Designing an antibody against a putative sterol carrier protein

A phenylalanine on a helix of the target stood out in this site, with four heavy-chain side chains of the starting antibody gathered around it. The target was a putative sterol carrier protein from Flammeovirgaceae, and the binder was an antibody Fv. Every structure and binding outcome here was computed, and none was measured.

Target: MENVTVEEIMKSYQVRFLKDKAEGKTLCIQFDISGEGGKAFTLQIQNGTLETIEGLEGNADCVMSATAENYIQLETGVLNPVTAMFTGKVKASNMLKVTEFTSLFRGFVSVKNEGLI

Starting antibody: VH: DVQLQESGPSLVKPSQTLSLTCSVTGDSVTNQLWSWIRKFPGNRLEYMGFVFTEKKFLYNPSLKSRISITRDTSKNQYYLDLNSVTTEDTATYYCANQDGDYWGQGTLVTVSA VL: DIVLTQSPATLSVTPGNSVSLSCRASQSVSEFFHWYQQKSHESPRLLIKYVFIRLSGIPSRFSGSGSGTDFTLSINSVETEDFGMYFCQQSTLFQNTFGGGTKLEIK

The two are predicted to dock like this:
């Protein structure tokens, strides 16, 4: 998996979104991705819809922080999520909300291998 | 490349503490999360927990009052201590990294009077 | 607790034929799902991580599929070296559990 960018991953969430599982749910996750190639963005889930917003917007249920390199390694399966958390390479302000978030999306590698992105 | 080797007693009496060592070569013990897994008679696997640092670890809730997983960076080793064992703790014990791509050979520990 | 149920418990196959091994989770594990092989007198060997990602050195006849609660390991054209136990594992952030195993044996 070469030349994956933060922007490509950010845009992938719309394809990865599991609308049926998100019905009746409200969740705001902010991503503070630092370093070269990083960017800040917000995923707002509201009753089965997903909006991607540039910047750290709204009242976040969880803020995810990482360097671009670590975030890309996490999303491409190179960096184990448990390892990422315990080593501090990826930080989350609310792990229960991370768990809820991951249940509402397909993985990046999965959709890329299917040719959807 | 990374290699893991379990060592410790093969026989432990009920109510004692089972203590095992995993020696790590080819990588520093500080660089990964390191796990213990055991396989019972009848081929059932149980994930026991992992250690990263003295303050950063996670244990299987079914074992948390009895288990301790620690590391020694100067010896490049990590350890399993399982207190108050019973015959139901008889199993083959494996050390492995958290990613699961490096495993020791396993060591059979029998708990018997 | 997330329970993984593997079926069948034993699968008999003639070398050269293809097989599928099933693993079902009691609740969604998203794609935090992995397959291991364990041959007699050997340690477990990770075959496939995150449903689809085959580890280096694993033959291409092994492939994974599924999502959420239903997962499959496929072995195309089974070879004699493939016989042994196969375990599924889930690794969500709060739990780590294994399935009960499927024994792949010669028919």
């Amino acid at each position: 998996m070469e030349n994956v960018t933060v922007e490509e991953i950010m845009k992938s969430y719309q394809v990865r979104f599991l609308k049926d599982k998100a019905e009746g749910k409200t969740l705001c996750i902010q991503f503070d991705i630092s370093g070269e190639g990083g960017k800040a963005f917000t995923l707002q889930i509201q009753n089965g819809t997903l909006e991607t917003i540039e910047g750290l917007e709204g009242n976040a249920d969880c803020v995810m922080s990482a360097t671009a390199e670590n975030y890309i390694q996490l999303e491409t399966g190179v960096l184990n999520p448990v390892t990422a958390m315990f080593t501090g390479k990826v930080k989350a302000s609310n792990m229960l909300k991370v768990t809820e978030f991951t249940s509402l999306f397909r993985g990046f590698v999965s959709v890329k291998n299917e040719g959807l992105i | 490349d990374v290699q893991l080797q379990e060592s410790g007693p093969s026989l432990v009496k009920p109510s004692q503490t089972l203590s095992l060592t995993c020696s790590v070569t080819g990588d520093s013990v500080t660089n990964q999360l390191w796990s213990w897994i055991r396989k019972f008679p009848g081929n059932r696997l149980e994930y026991m927990g992992f250690v990263f640092t003295e303050k950063k670890f996670l244990y299987n809730p079914s074992l948390k009052s009895r288990i301790s997983i620690t590391r020694d960076t100067s010896k490049n080793q990590y350890y399993l201590d399982l207190n108050s064992v019973t015959t139901e703790d008889t199993a083959t014990y494996y050390c492995a990294n958290q990613d699961g791509d490096y495993w020791g050979q396993g060591t059979l520990v029998t708990v018997s009077a | 607790d997330i329970v993984l149920t593997q079926s069948p418990a034993t699968l008999s196959v003639t070398p050269g034929n293809s097989v599928s091994l099933s693993c079902r989770a009691s609740q969604s594990v998203s794609e935090f799902f992995h397959w291991y092989q364990q041959k007699s007198h050997e340690s477990p060997r990770l075959l496939i991580k995150y449903v689809f990602i085959r580890l280096s050195g694993i033959p291409s006849r092994f492939s994974g599929s599924g999502s959420g609660t239903d997962f499959t390991l496929s072995i195309n054209s089974v070879e004699t070296e493939d016989f042994g136990m196969y375990f599924c594992q889930q690794s969500t952030l709060f739990q780590n559990t294994f399935g009960g195993g499927t024994k792949l044996e010669i028919k």

Heavy- and light-chain residues carry the prefixes H: and L:, and unprefixed residues belong to the target. Numbering is sequential along each chain. Each mutant was made from, and compared with, the best design so far, called the parent.

1. H:Leu33Pro changed a CDR-H1 leucine that rested on Val82, Thr83 and Phe86. The mutation was predicted to weaken binding. Proline kept only Thr83, to which H:Asp99 gained a hydrogen bond. Its short ring probably could not span the hydrophobic patch.

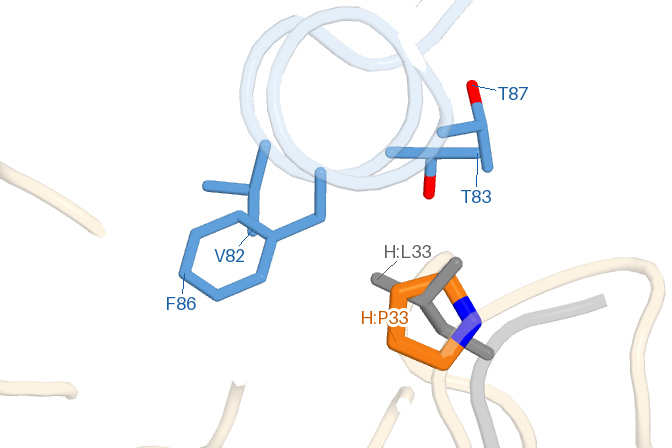
H:Leu33Pro beside Val82, Thr83, Phe86 and Thr87, with the old side chain gray, the new one orange and target residues blue. Here and below, any dashes link polar atoms that lie close in one sampled model; the text follows the consensus of the predictions, so the two can differ.

2. H:Leu33Ile replaced the same leucine with its isomer. The modelled interaction suffered. Isoleucine reached all three of leucine's partners, and H:Gln98 gained contact with Val82, so the contacts did not explain the loss. Branching nearer the backbone may have fitted less comfortably.

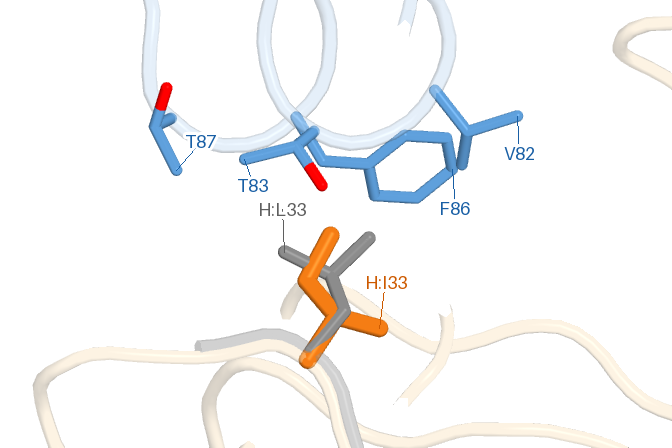
H:Leu33Ile with Val82, Thr83, Phe86 and Thr87.

3. H:Phe57Asn altered a CDR-H2 residue that only grazed Phe86. It made little difference to predicted binding, and the parent was kept. Asparagine was just as peripheral, suggesting that the ring had contributed little.

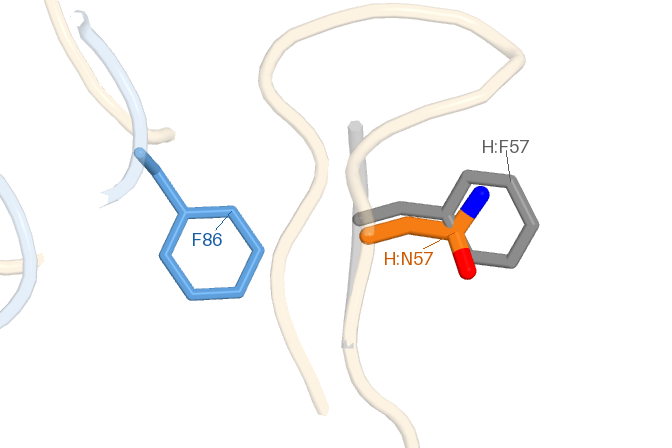
H:Phe57Asn near Phe86.

4. L:Ser91Gln lengthened a CDR-L3 serine that had scarcely reached Val82. It strengthened the computed association, and the mutant became the parent. Glutamine formed a hydrogen bond with Asn80, probably because its longer side chain could carry an amide to a polar partner beyond serine's reach.

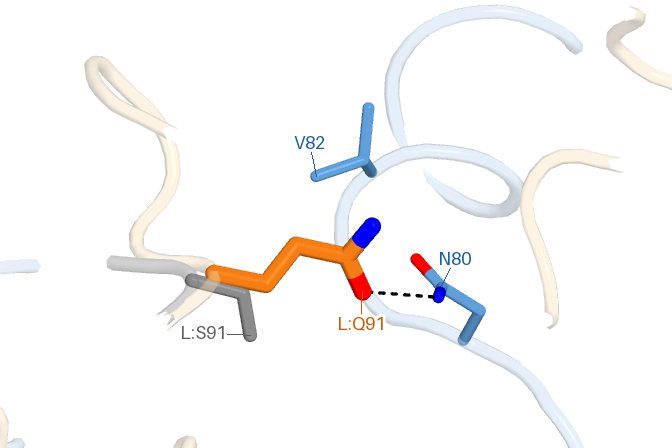
L:Ser91Gln with Asn80 and Val82.

5. H:Asn31Arg/L:Ser30Ala changed an asparagine with no persistent target contact and a CDR-L1 serine that hydrogen-bonded to the backbone of Thr102. With both applied, predicted binding strengthened, and both were carried forward. Arginine found no lasting partner, and alanine only brushed Thr102. The serine's bond was evidently expendable, but the contacts did not explain the gain, and neither mutation could be credited alone.

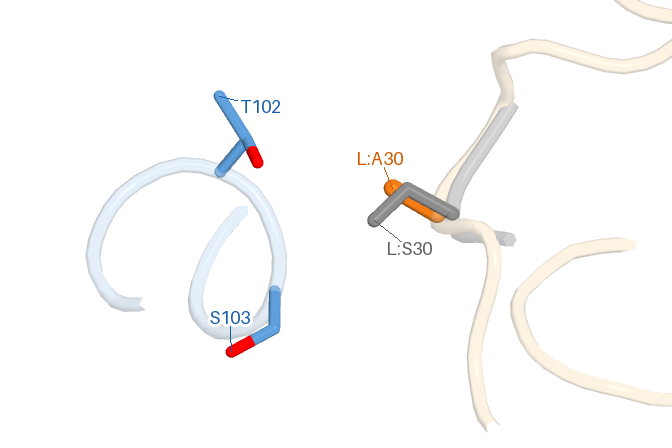
L:Ser30Ala beside Thr102 and Ser103.

6. L:Phe52Leu replaced a CDR-L2 ring that lay against Ser110. The modelled interaction benefited, making this mutant the parent. Leucine retained Ser110 and added Asn113. A smaller, more flexible side chain may have settled against this helix better than a flat ring.

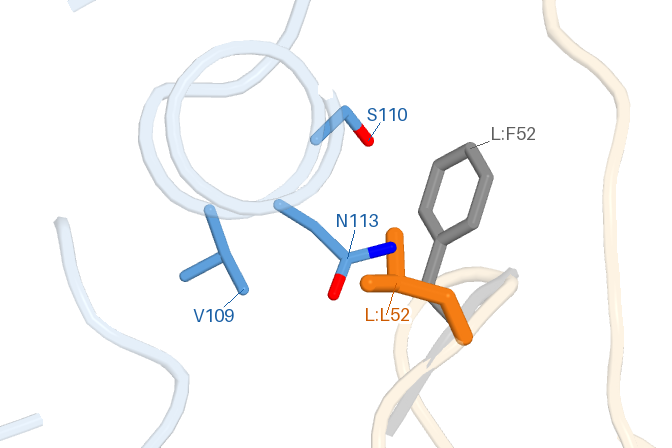
L:Phe52Leu with Val109, Ser110 and Asn113.

7. H:Asp99Gly/L:Tyr50Phe removed a CDR-H3 carboxylate that, in this parent, lightly touched Asn80 and Thr83, along with the hydroxyl of a tyrosine lying on Gly77 and Pro81. The pair made predicted binding weaker. Phenylalanine kept the tyrosine's contacts, while glycine only skimmed Asn80. H:Gln98 gained Val82, but L:Glu31 lost its packing and salt bridge with Arg106. That loss or a looser CDR-H3 could have mattered, though the two mutations were not separated.

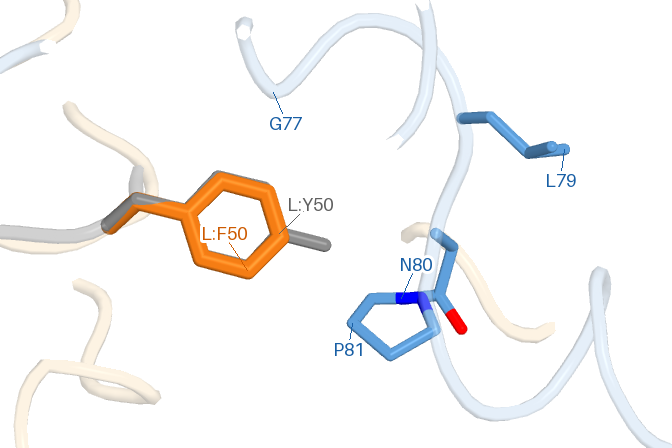
L:Tyr50Phe with Gly77, Leu79, Asn80 and Pro81.

8. H:Phe50Arg/L:Phe32Leu replaced two rings, the first against Val82 and Phe86, the second against Pro81 and Thr102. Relative to the parent, the computed association weakened greatly. Arginine kept only Phe86, and leucine only Pro81. H:Lys56 lost its hold on Phe86, including a backbone hydrogen bond, and L:Glu31 lost packing against Arg106. New contacts from H:Leu58 and H:Asp99 did not make up for this. Placing a charge on a hydrophobic patch and shrinking a bridging ring were both plausible causes.

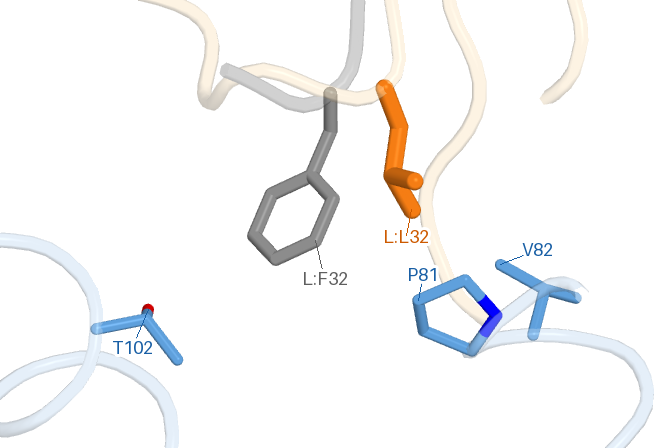
L:Phe32Leu with Pro81, Val82 and Thr102.

9. L:Ala30Val added two methyl groups to the alanine at the edge of Thr102. Predicted binding fell sharply. Valine pressed against Thr102 and Ser103, and H:Asp99 gained a hydrogen bond to Thr83, but L:Phe32 lost Thr102. The branched side chain probably crowded a space that had accommodated serine and alanine, disturbing its aromatic neighbour.

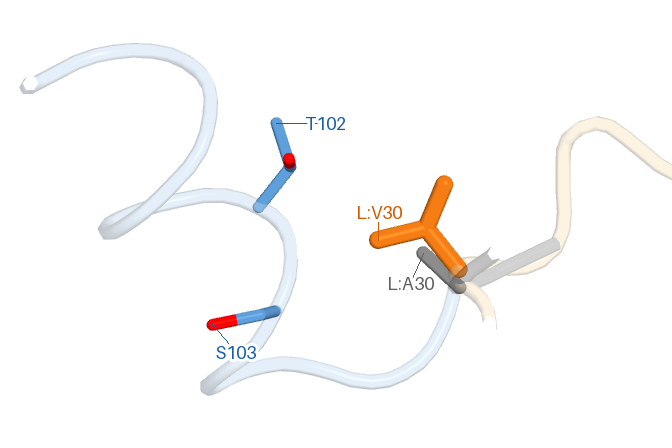
L:Ala30Val beside Thr102 and Ser103.

10. H:Gln98Val/L:Gln95Ser changed a CDR-H3 glutamine in marginal contact with Asn80, Val82 and Thr83, and a CDR-L3 glutamine with no stable target contact. The modelled interaction benefited, and both mutations entered the parent. H:Val98 packed against Val82, L:Ser95 made no lasting contact, and L:Leu93 gained the target's Val98. Matching one hydrophobic side chain with another was a reasonable explanation, although an indirect contribution from the serine remained possible.

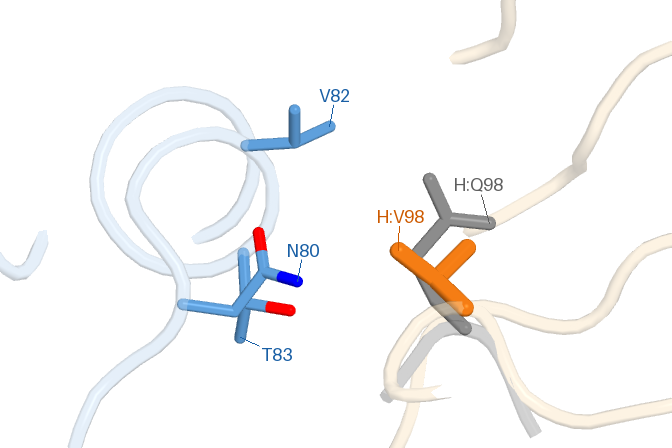
H:Gln98Val with Asn80, Val82 and Thr83.

11. L:Tyr50Met exchanged the ring on Gly77 and Pro81 for a flexible chain. It left predicted binding about the same and was not adopted. Methionine kept only Pro81, which L:Leu93 lost. Meanwhile H:Asp99 engaged Asn80 and Thr83, and L:Leu52 reached Val109, so gains may have balanced losses. Neither ring nor hydroxyl seemed essential, hinting that mutant 7 had suffered more from its glycine.

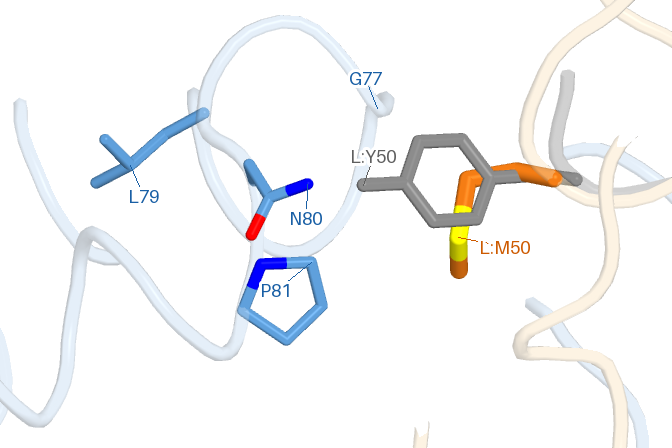
L:Tyr50Met with Gly77, Leu79, Asn80 and Pro81.

12. L:Leu52Met replaced the leucine against Ser110 and Asn113. It did not appreciably alter the computed association, so leucine stayed. Methionine kept both partners and added Val109. The position seemed to accept either aliphatic shape, with no clear reward for the extra reach.

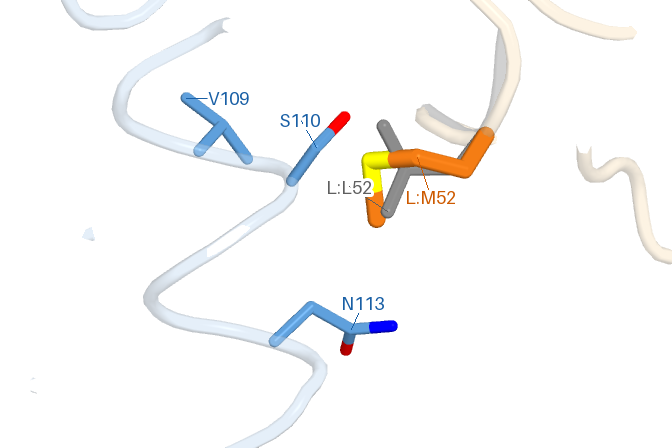
L:Leu52Met with Val109, Ser110 and Asn113.

13. L:Glu31Asp/L:Leu93Phe shortened a glutamate that formed a salt bridge with Arg106 and hydrogen bonds to Ser110 and the Gly107 backbone. It also enlarged a leucine touching Pro81, Val82, Met95 and Val98. With both applied, predicted binding remained about level, and the parent stood. Aspartate gave up Arg106 but bonded to the backbone of Phe108, Val109 and Ser110, as well as to the Ser110 side chain. Phenylalanine traded Val82 and Met95 for Leu74 and Met85. Elsewhere, L:Gln27 and L:Ser28 gained Ser103, H:Leu58 gained Phe86 while H:Leu33 and H:Phe52 lost it, and L:Lys49 lost its bond to Gly77. These exchanges may have cancelled out.

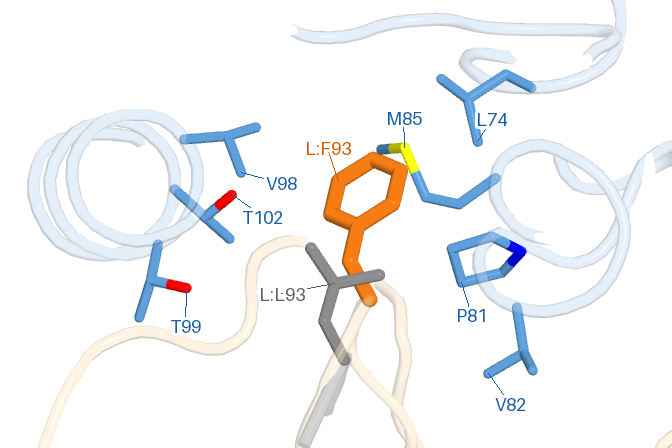
L:Leu93Phe with Leu74, Pro81, Val82, Met85, Val98, Thr99 and Thr102.

14. L:Glu31His removed the carboxylate that engaged Arg106, Gly107 and Ser110. The modelled interaction was essentially unaffected, and glutamate was retained. Histidine merely rested on Gly107, without the salt bridge or hydrogen bonds. Those bonds may barely have repaid the cost of stripping water from charged groups. This also made the lost salt bridge a less likely explanation for mutant 7.

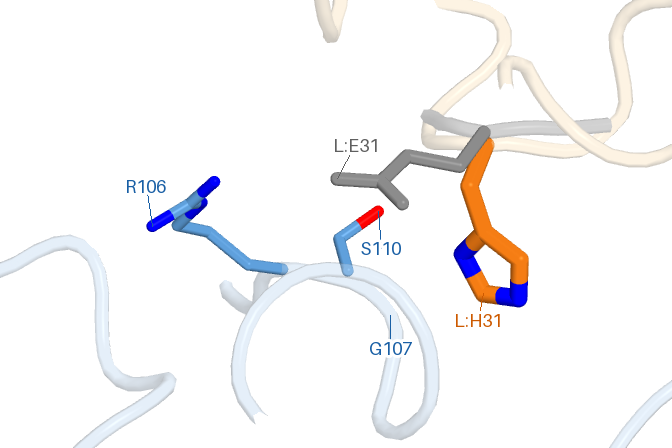
L:Glu31His with Arg106, Gly107 and Ser110.

15. L:Ser28Gln extended a CDR-L1 serine on the fringe of Ser103. It made predicted binding weaker. Glutamine reached Lys21 and hydrogen-bonded to the Ser103 backbone. L:Ala30 gained Thr102 and L:Leu52 gained Val109, while L:Leu93 exchanged Pro81 and Val98 for Met85. The new contacts at the rim may have shifted the antibody at the expense of central packing.

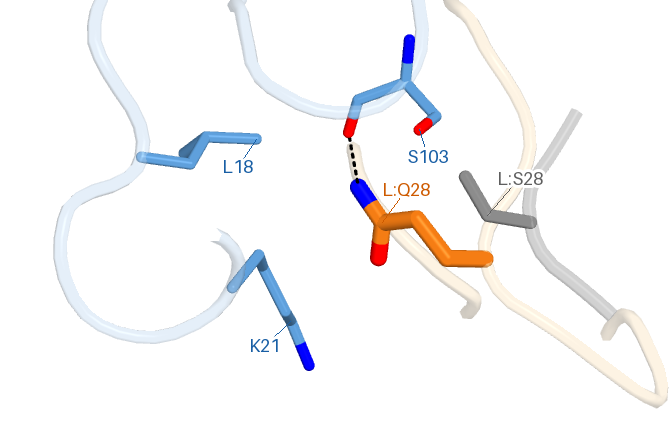
L:Ser28Gln with Leu18, Lys21 and Ser103.

The best design was mutant 10, which carried H:Asn31Arg/H:Gln98Val/L:Ser30Ala/L:Phe52Leu/L:Ser91Gln/L:Gln95Ser. It was predicted to bind far better than the starting antibody, and its interface was modelled with confidence.

Final antibody: VH: DVQLQESGPSLVKPSQTLSLTCSVTGDSVTRQLWSWIRKFPGNRLEYMGFVFTEKKFLYNPSLKSRISITRDTSKNQYYLDLNSVTTEDTATYYCANVDGDYWGQGTLVTVSA VL: DIVLTQSPATLSVTPGNSVSLSCRASQSVAEFFHWYQQKSHESPRLLIKYVLIRLSGIPSRFSGSGSGTDFTLSINSVETEDFGMYFCQQQTLFSNTFGGGTKLEIK

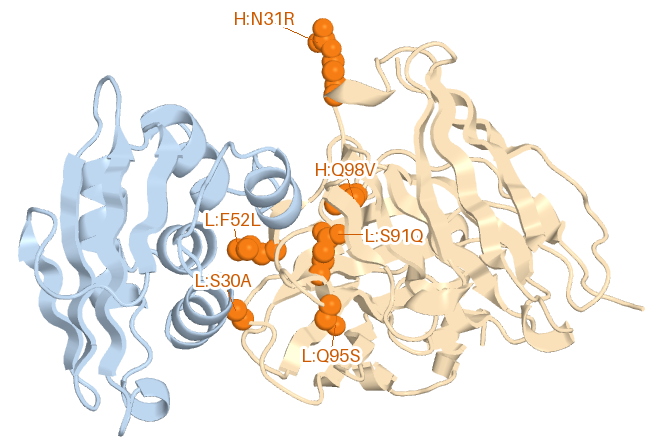
The final complex, with the target pale blue, the binder pale orange and side chains that differ from the start as orange spheres.

Overall, the predictions favored hydrophobic cover for the helix running from Pro81 to Thr87. H:Leu33, H:Phe50, H:Phe52 and H:Val98 supplied it from one chain, and L:Phe32 and L:Leu93 from the other, while H:Lys56 bonded to the Phe86 backbone. Beside this patch, Asn80 was best served by polar partners, L:Gln91 and probably H:Asp99. The models preferred leucine at H:33, a small residue at L:30 and an aliphatic side chain at L:52, and they tolerated the single substitutions tried at H:57, L:31 and L:50. They disfavored proline or isoleucine at H:33, valine at L:30 and glutamine at L:28, as well as the pairs H:Phe50Arg/L:Phe32Leu and H:Asp99Gly/L:Tyr50Phe. Extra contacts at the rim were best avoided when they came at the cost of packing on Pro81 or Thr102.